A minibinder against an archaeal heme NO-binding domain

A tryptophan, set in a helical patch of tyrosines, phenylalanines and aliphatic side chains, was the landmark of this site on a heme NO-binding domain-containing protein from a Euryarchaeota archaeon. The starting 76-residue minibinder laid its second helix on that patch and paired its third strand with a nearby target strand. All structures and outcomes here were computed predictions of the interface, not measurements.

Target: MESVRRDSVDEGFTLNSLANRQFMQYTEWDRLEAKIGFMTVRHRFFRAMLAKLSDEEIAAIGREQGPSEAREYILLRWTTVTLDHFISFVENYARFATQFQLEHHETGEHVLILVHPLGEKWSIYLEAFMTAALDSLFGIRPRVQRTDESLALTFAGPVS

Starting binder: DDDDDEELGEKILALLSEQQQKMVAIMVLVVANNPSIPALENTMTMSNGDELRVRAAKNEDGEVQLELRVFDADDQ

Backbone model:
Amino acid sequence: MESVRRDSVDEGFTLNSLANRQFMQYTEWDRLEAKIGFMTVRHRFFRAMLAKLSDEEIAAIGREQGPSEAREYILLRWTTVTLDHFISFVENYARFATQFQLEHHETGEHVLILVHPLGEKWSIYLEAFMTAALDSLFGIRPRVQRTDESLALTFAGPVS
Amino acid sequence: DDDDDEELGEKILALLSEQQQKMVAIMVLVVANNPSIPALENTMTMSNGDELRVRAAKNEDGEVQLELRVFDADDQ
């Protein structure tokens, strides 16, 4: 509800905005005092936007976001921070974000495999996010294998 | 229709400095990857002096949608 005023403005323009946006895209872009555009960031454009950031800039964002996002979500959902809750957080996150698919295997060590179609920059982000979260929350430093479209994290930990 | 949307978005982003383009990329990255942040908004001045209001939010399919509103700086 934080955006109630923006919602009423957006509501008033939703249908008209779609029609006007298409018209404005081709005929009136340079001459209008206000232009409204919508775009869905699909995989190709998402990759192009990530390319504007250096590997280190992306990693820094992941390192900053991982611990706080994981801790906030886990505490809100389950009250306590445990490794099992973290794995559940990653599973829930994969389902909601639709930006990767998660496989979790446990044959003595935990293996988390994140698979996605979004290129190396996204893998770098996920690595920084996950490793920072595991370190901050549990002092765990996983072994990492990364490709352009996957990330595998291997680490030891208690199983509940 | 999707091609038209991306072309407009690309034209607007091209009027931003490299640092401003990075800010939009950061907004998209954060919204895409953080369920607790459903939307972000920012305001920036384009190279031609116009004001851009950018909103990044997830749609029902879980994809990030950018809403770009450009306002003429010379509204008197």

Each variant carried mutations in the binder and was compared with the reference, the best design up to that point.

1. The variant with I26→F, G62→S and E67→Y was set against the reference, and its predicted binding was inferior. It had no reliable placement on the target. I26 had rested against target L53 and I61, and E67 against target F38, while G62 only grazed the surface. A larger ring may have crowded either contact, but the mutations could not be separated.

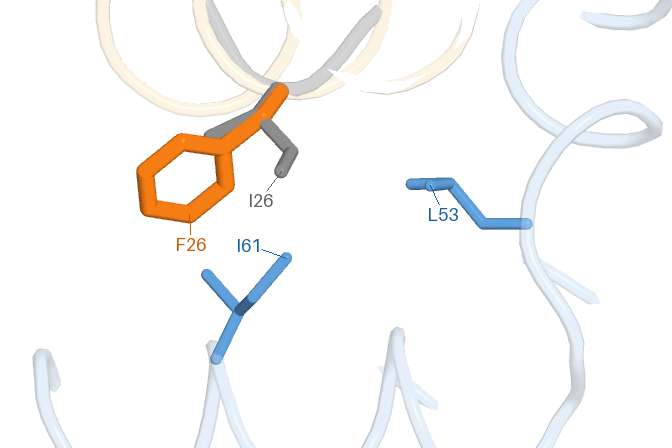
I26→F overlaid on the earlier pose, with the old side chain gray, the new one orange and target L53 and I61 blue. Each close-up shows one of several predicted models, with close polar atoms joined by dashes; the text follows the consensus of the predictions, so the two can differ.

2. When S36→I, E41→Y and L66→Y were modelled, they came out behind the reference. Again the pose was uncertain. Isoleucine removed the hydroxyl that had bonded to target E69, and tyrosine added bulk where L66 had lain against target M39 and V41. Either could have been costly; E41 had held no steady contact.

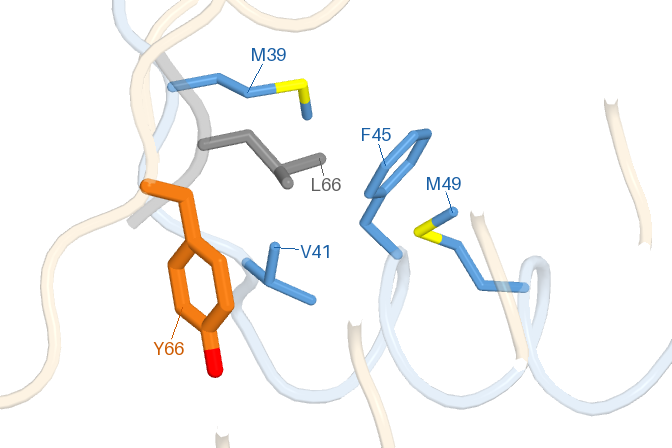
L66→Y overlaid on the earlier pose, with target M39, V41, F45 and M49.

3. Relative to the reference, E7→M with L29→V did not appreciably alter the predicted association. Valine kept target W122 and Y125 but no longer reached L50 and I61, and position 7 stayed free. In the shifted pose, binder Q65 gained a hydrogen bond to target T40, perhaps offsetting the loss.

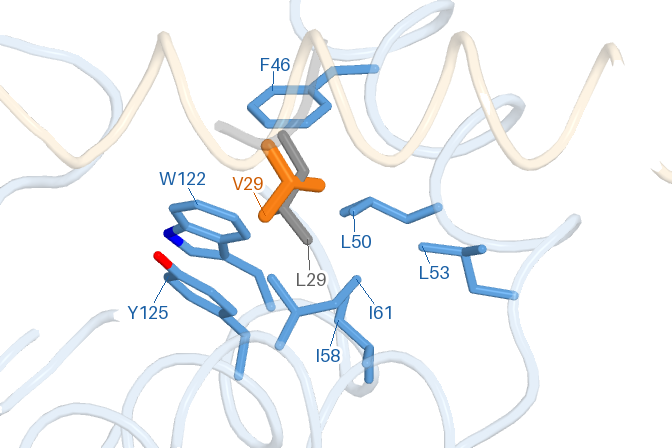
L29→V among target L50, I61, W122 and Y125.

4. The D72→P variant was built from the reference and was predicted to bind neither more strongly nor more weakly. The pose moved, but either residue in this loop only brushed target E33.

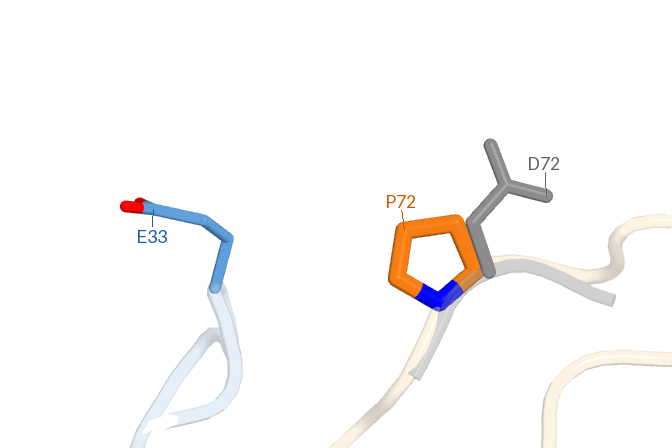
D72→P near target E33, with the old binder overlaid on the new pose.

5. The binder with P35→S was predicted to outbind the reference. Proline had leaned on target Y93, whereas serine hydrogen-bonded to target E69 through both backbone and side chain. Its amide NH and hydroxyl, donors that proline lacks, probably suited the carboxylate. The pose also shifted, bonding binder Q65 to target T40 and parting binder D5 from target F38. This variant became the reference.

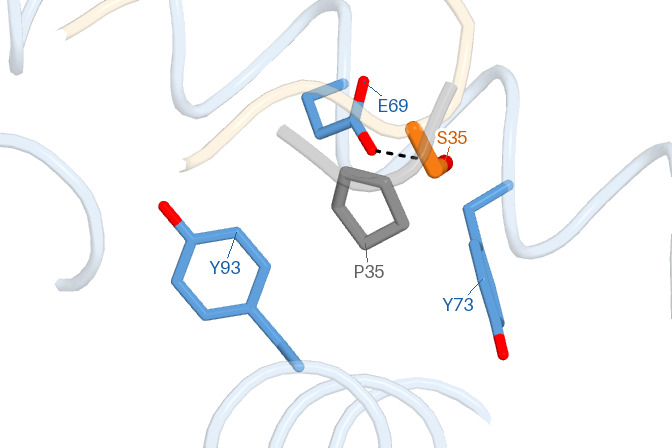
P35→S with target E69, Y73 and Y93.

6. Set against the reference, the variant with G9→A, E10→R and N34→A showed superior predicted binding. A9 settled against target G37 and M39, where glycine had hardly made contact. R10 kept target F45 but gave up the salt bridge to target R44, and A34 drew back from target E69. The methyl at position 9 may have filled a gap, though the pose moved and no mutation was isolated. All three were carried forward.

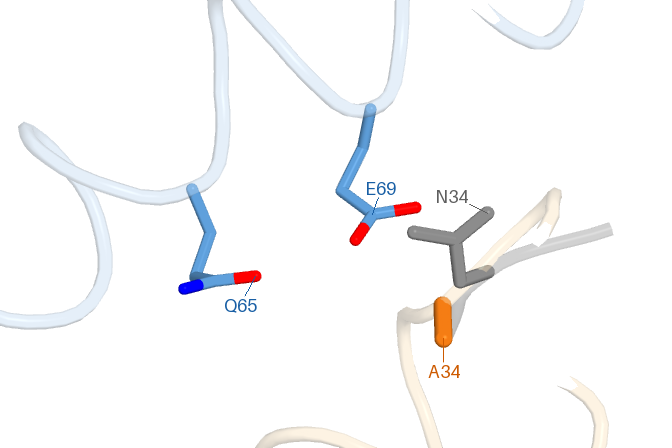
N34→A beside target Q65 and E69.

7. When L8→E was modelled, it came out ahead of the reference. Both side chains lay along target K35, I36 and G37, so the local contacts did not explain the gain. Glutamate may have suited the nearby lysine's charge. Elsewhere, binder A9 reached target F38, and target R31 formed a salt bridge with binder E51 while approaching binder R53. E8 was kept.

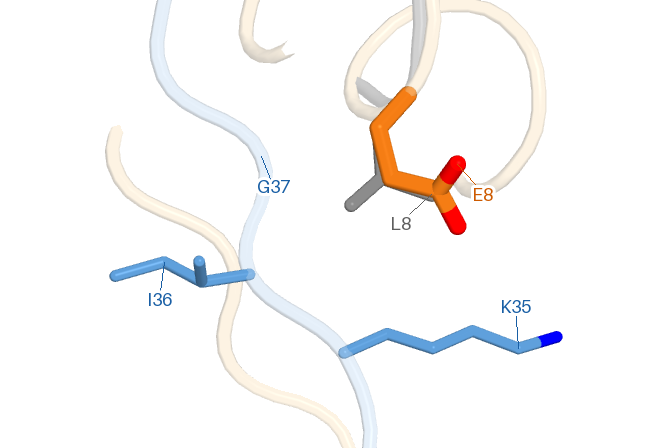
L8→E with target K35, I36 and G37, the old binder overlaid on the new pose.

8. Relative to the reference, R53→I left the predicted association about the same. It removed a positive charge near target R31, but binder E51 also lost its salt bridge to that arginine, so the effects may have cancelled. The reference stood.

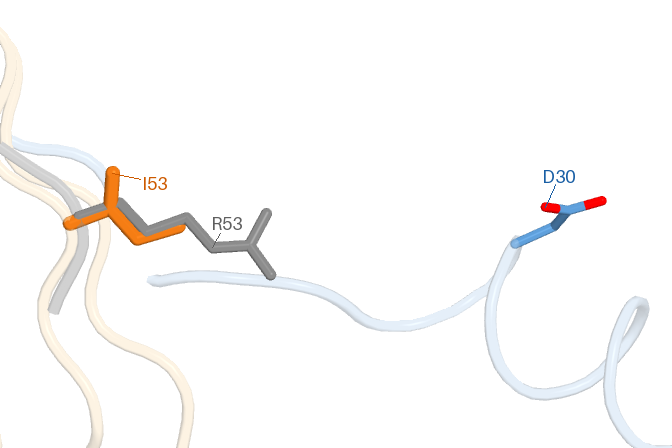
R53→I with target D30.

9. Built from the reference, the R55→S variant was neither stronger nor weaker in predicted binding. In a shifted pose, serine touched target F38, where arginine had made no lasting contact, while binder S36 lost a hydrogen bond to target E69. The mutation was not kept.

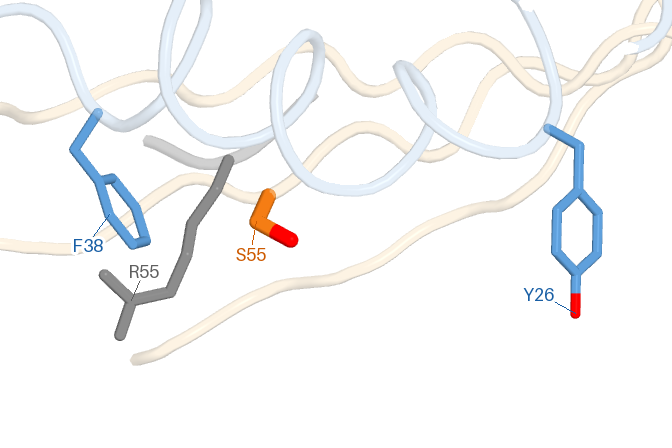
R55→S with target Y26 and F38.

10. The binder with V70→Q matched the reference in predicted binding. Glutamine retained the packing and backbone hydrogen bond with target K35, though the bond to target A34 went. Strand pairing uses the main chain, which probably explained the tolerance. V70 stayed.

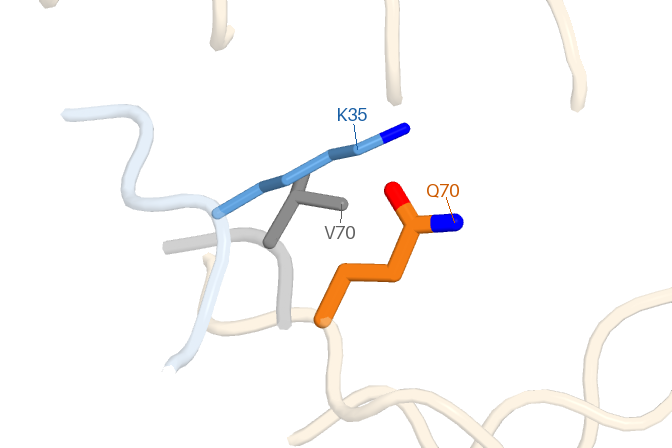
V70→Q against target K35.

11. The variant with L13→H, E63→D and Q65→L was set against the reference, and its predicted binding was far inferior. No dependable pose emerged. L13 had contacted target F45, E63 had touched target T40 and formed a salt bridge with R42, and binder Q65 had lain on target F38. A polar histidine at a hydrophobic contact and a shortened acid were plausible causes, but neither was tested alone.

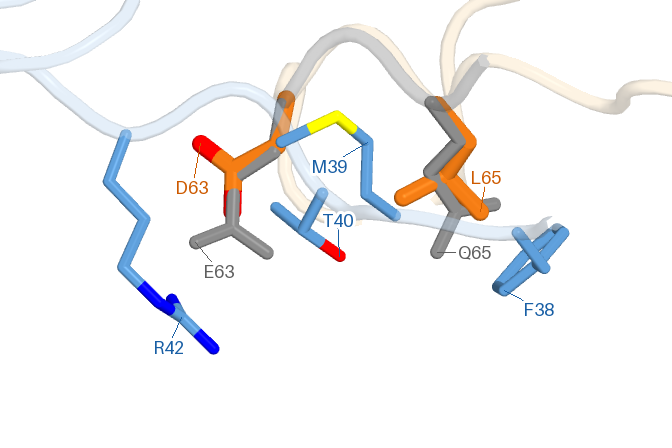
Q65→L and E63→D overlaid on the earlier pose, with target F38, M39, T40 and R42.

12. When L40→I was modelled, it came out level with the reference. Neither isomer engaged the target steadily from the first strand, and the reference was retained. Binder E51 lost its salt bridge to target R31 without evident cost.

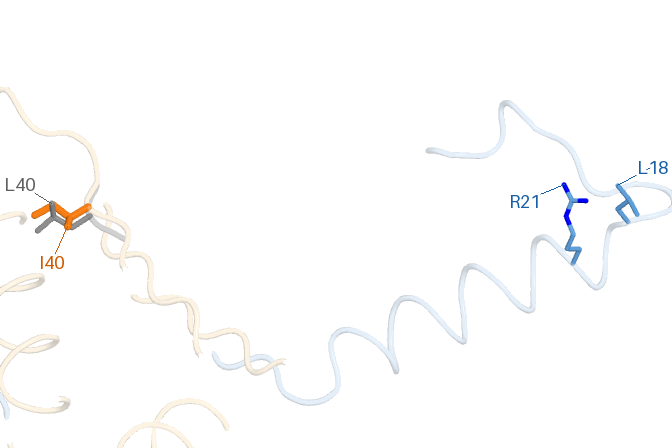
L40→I with target L18 and R21.

13. Relative to the reference, N33→G with R53→I strengthened the predicted association. N33 had sat against target W122 and Y125. With glycine ending the second helix, the pose shifted and the backbone hydrogen-bonded to target Y93 and Y125. I53 only skimmed target R6. Since R53→I alone had been neutral, glycine was the likelier source of the gain, perhaps by letting the main chain approach the tyrosine hydroxyls. Both mutations entered the reference.

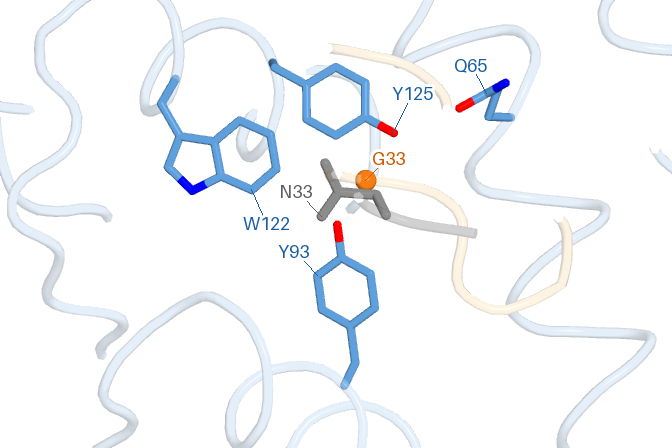
N33→G with target Q65, Y93, W122 and Y125.

14. The variant with A57→V, Q65→F and D72→P was built from that reference and was predicted to be neither stronger nor weaker. F65 still covered target F38 and T40 but could not hydrogen-bond to the threonine, while V57 and P72 made little or no contact. In the shifted pose, binder L29 reached target I58 and binder E63 lost target R42. None was kept.

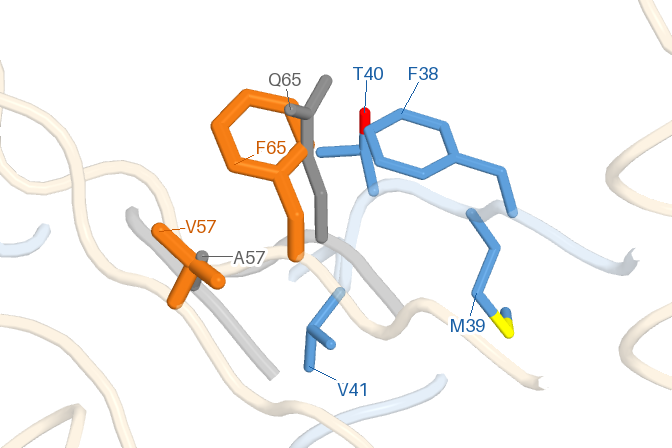
Q65→F and A57→V with target F38, M39, T40 and V41.

15. The binder with T43→P, Q65→F and D72→P was predicted to match the reference. F65 contacted only target F38, and both prolines lay at or beyond the rim of the interface. P72 removed a negative charge near target E33, yet the combination brought no net benefit and was set aside.

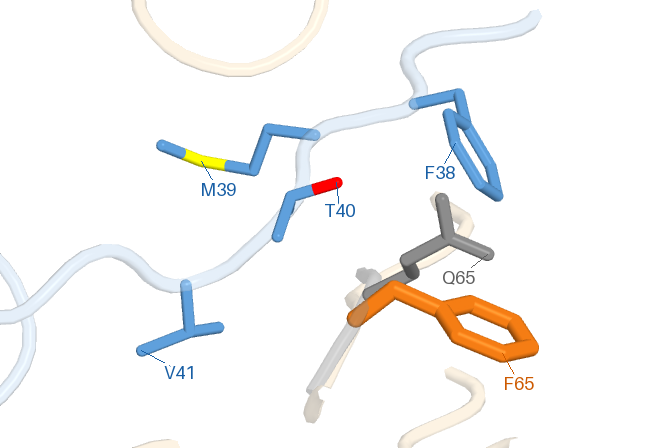
Q65→F beside target F38, M39, T40 and V41.

16. Set against the reference, the variant with A25→L and G33→A showed far inferior predicted binding. L25 added target L50 to its contacts with M49 and L53, but its binder neighbours V24 and I26 lost packing. A33 pressed on target Y93 and Y125 in place of glycine's backbone hydrogen bonds. Extra bulk at either position, or both, probably kept the helix from seating properly.

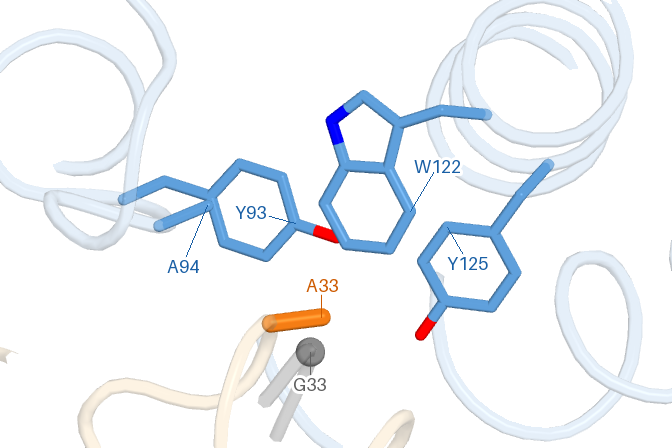
G33→A with target Y93, A94, W122 and Y125.

17. When D5→N was modelled, it came out level with the reference. Asparagine preserved both the backbone hydrogen bond and the packing with target F38, suggesting that the charge mattered little. D5 stayed.

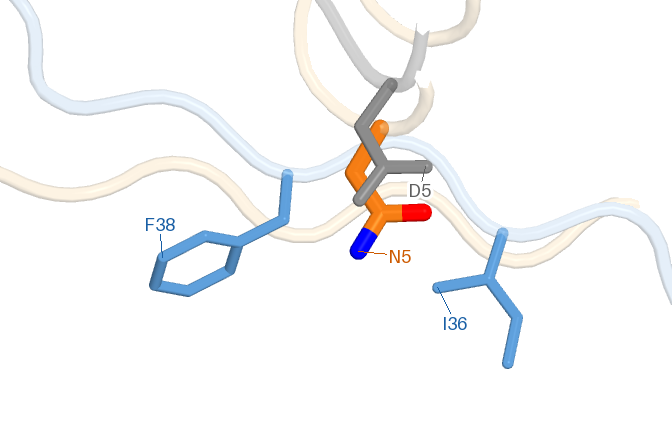
D5→N with target I36 and F38.

18. Relative to the reference, Q65→F alone left the predicted association essentially unchanged. The ring kept target F38 but surrendered both packing and hydrogen bonding with T40. Target R42 also switched its salt bridge from binder E63 to E6. The aromatic contact may have compensated, and the reference stood.

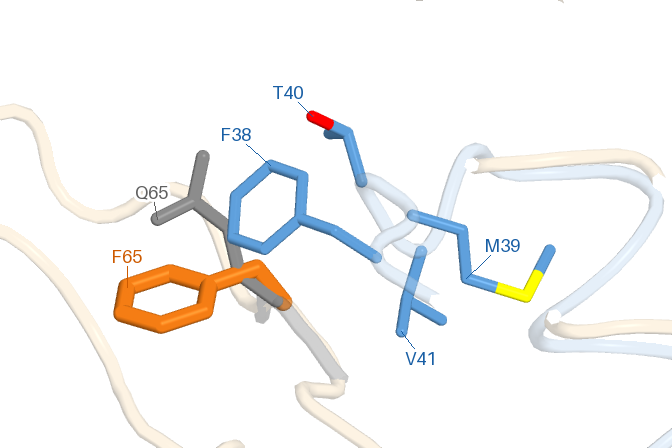
Q65→F against target F38, M39, T40 and V41.

19. Built from the reference, the variant with D5→N and D72→P was neither stronger nor weaker in predicted binding. N5 held the same contacts with target F38, and P72 merely grazed target E33. Removing the two acids brought no evident advantage, and neither mutation was kept.

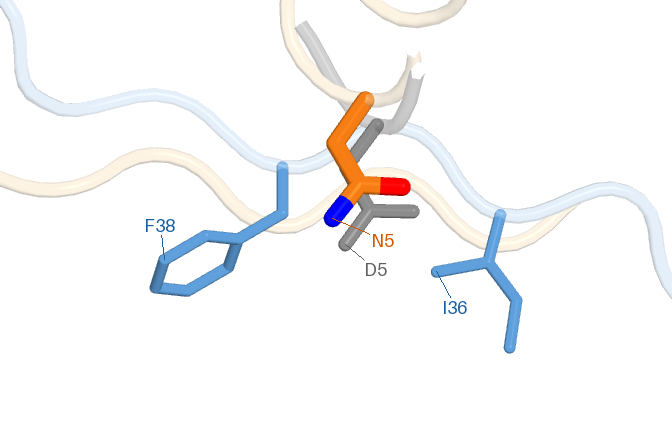
D5→N beside target I36 and F38.

The best design was variant 13, which carried L8→E, G9→A, E10→R, N33→G, N34→A, P35→S and R53→I. It was predicted to bind far better than the starting binder, with a confidently modelled interface.

Final binder: DDDDDEEEARKILALLSEQQQKMVAIMVLVVAGASSIPALENTMTMSNGDELIVRAAKNEDGEVQLELRVFDADDQ

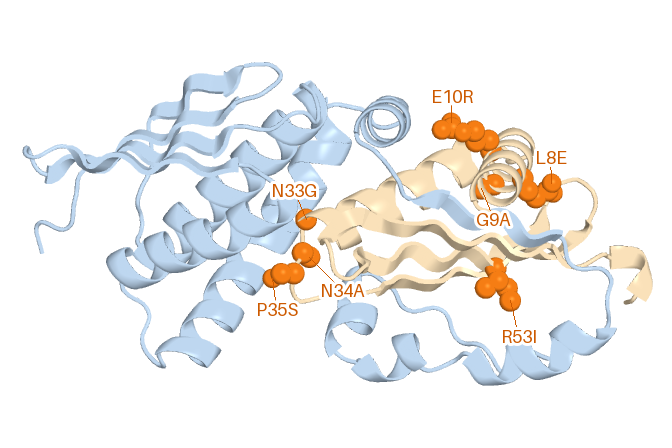
The final complex, with the target pale blue, the binder pale orange and the side chains that differ from the start as orange spheres.

The predictions favored a closely seated second helix, with binder V24, A25, I26, V28 and L29 covering the hydrophobic patch around target M49, L53, I61 and W122. They favored glycine at binder position 33, its backbone bonded to target Y93 and Y125, followed by small hydrogen-bond donors at 35 and 36 for target E69. Binder residues 64 to 70 paired through the backbone with target K35 to V41, and positions 65 and 70 each tolerated a different side chain. In the first helix, glutamate was preferred to leucine at 8, and A9 and R10 belonged to a favorable combination.

The changes to avoid were seen only in combination, so the blame at any one position remained uncertain. The predictions disfavored sets that enlarged the closely packed binder positions 25, 26, 33 or 66, removed the hydroxyl at 36, or put a polar side chain at 13, opposite target F45.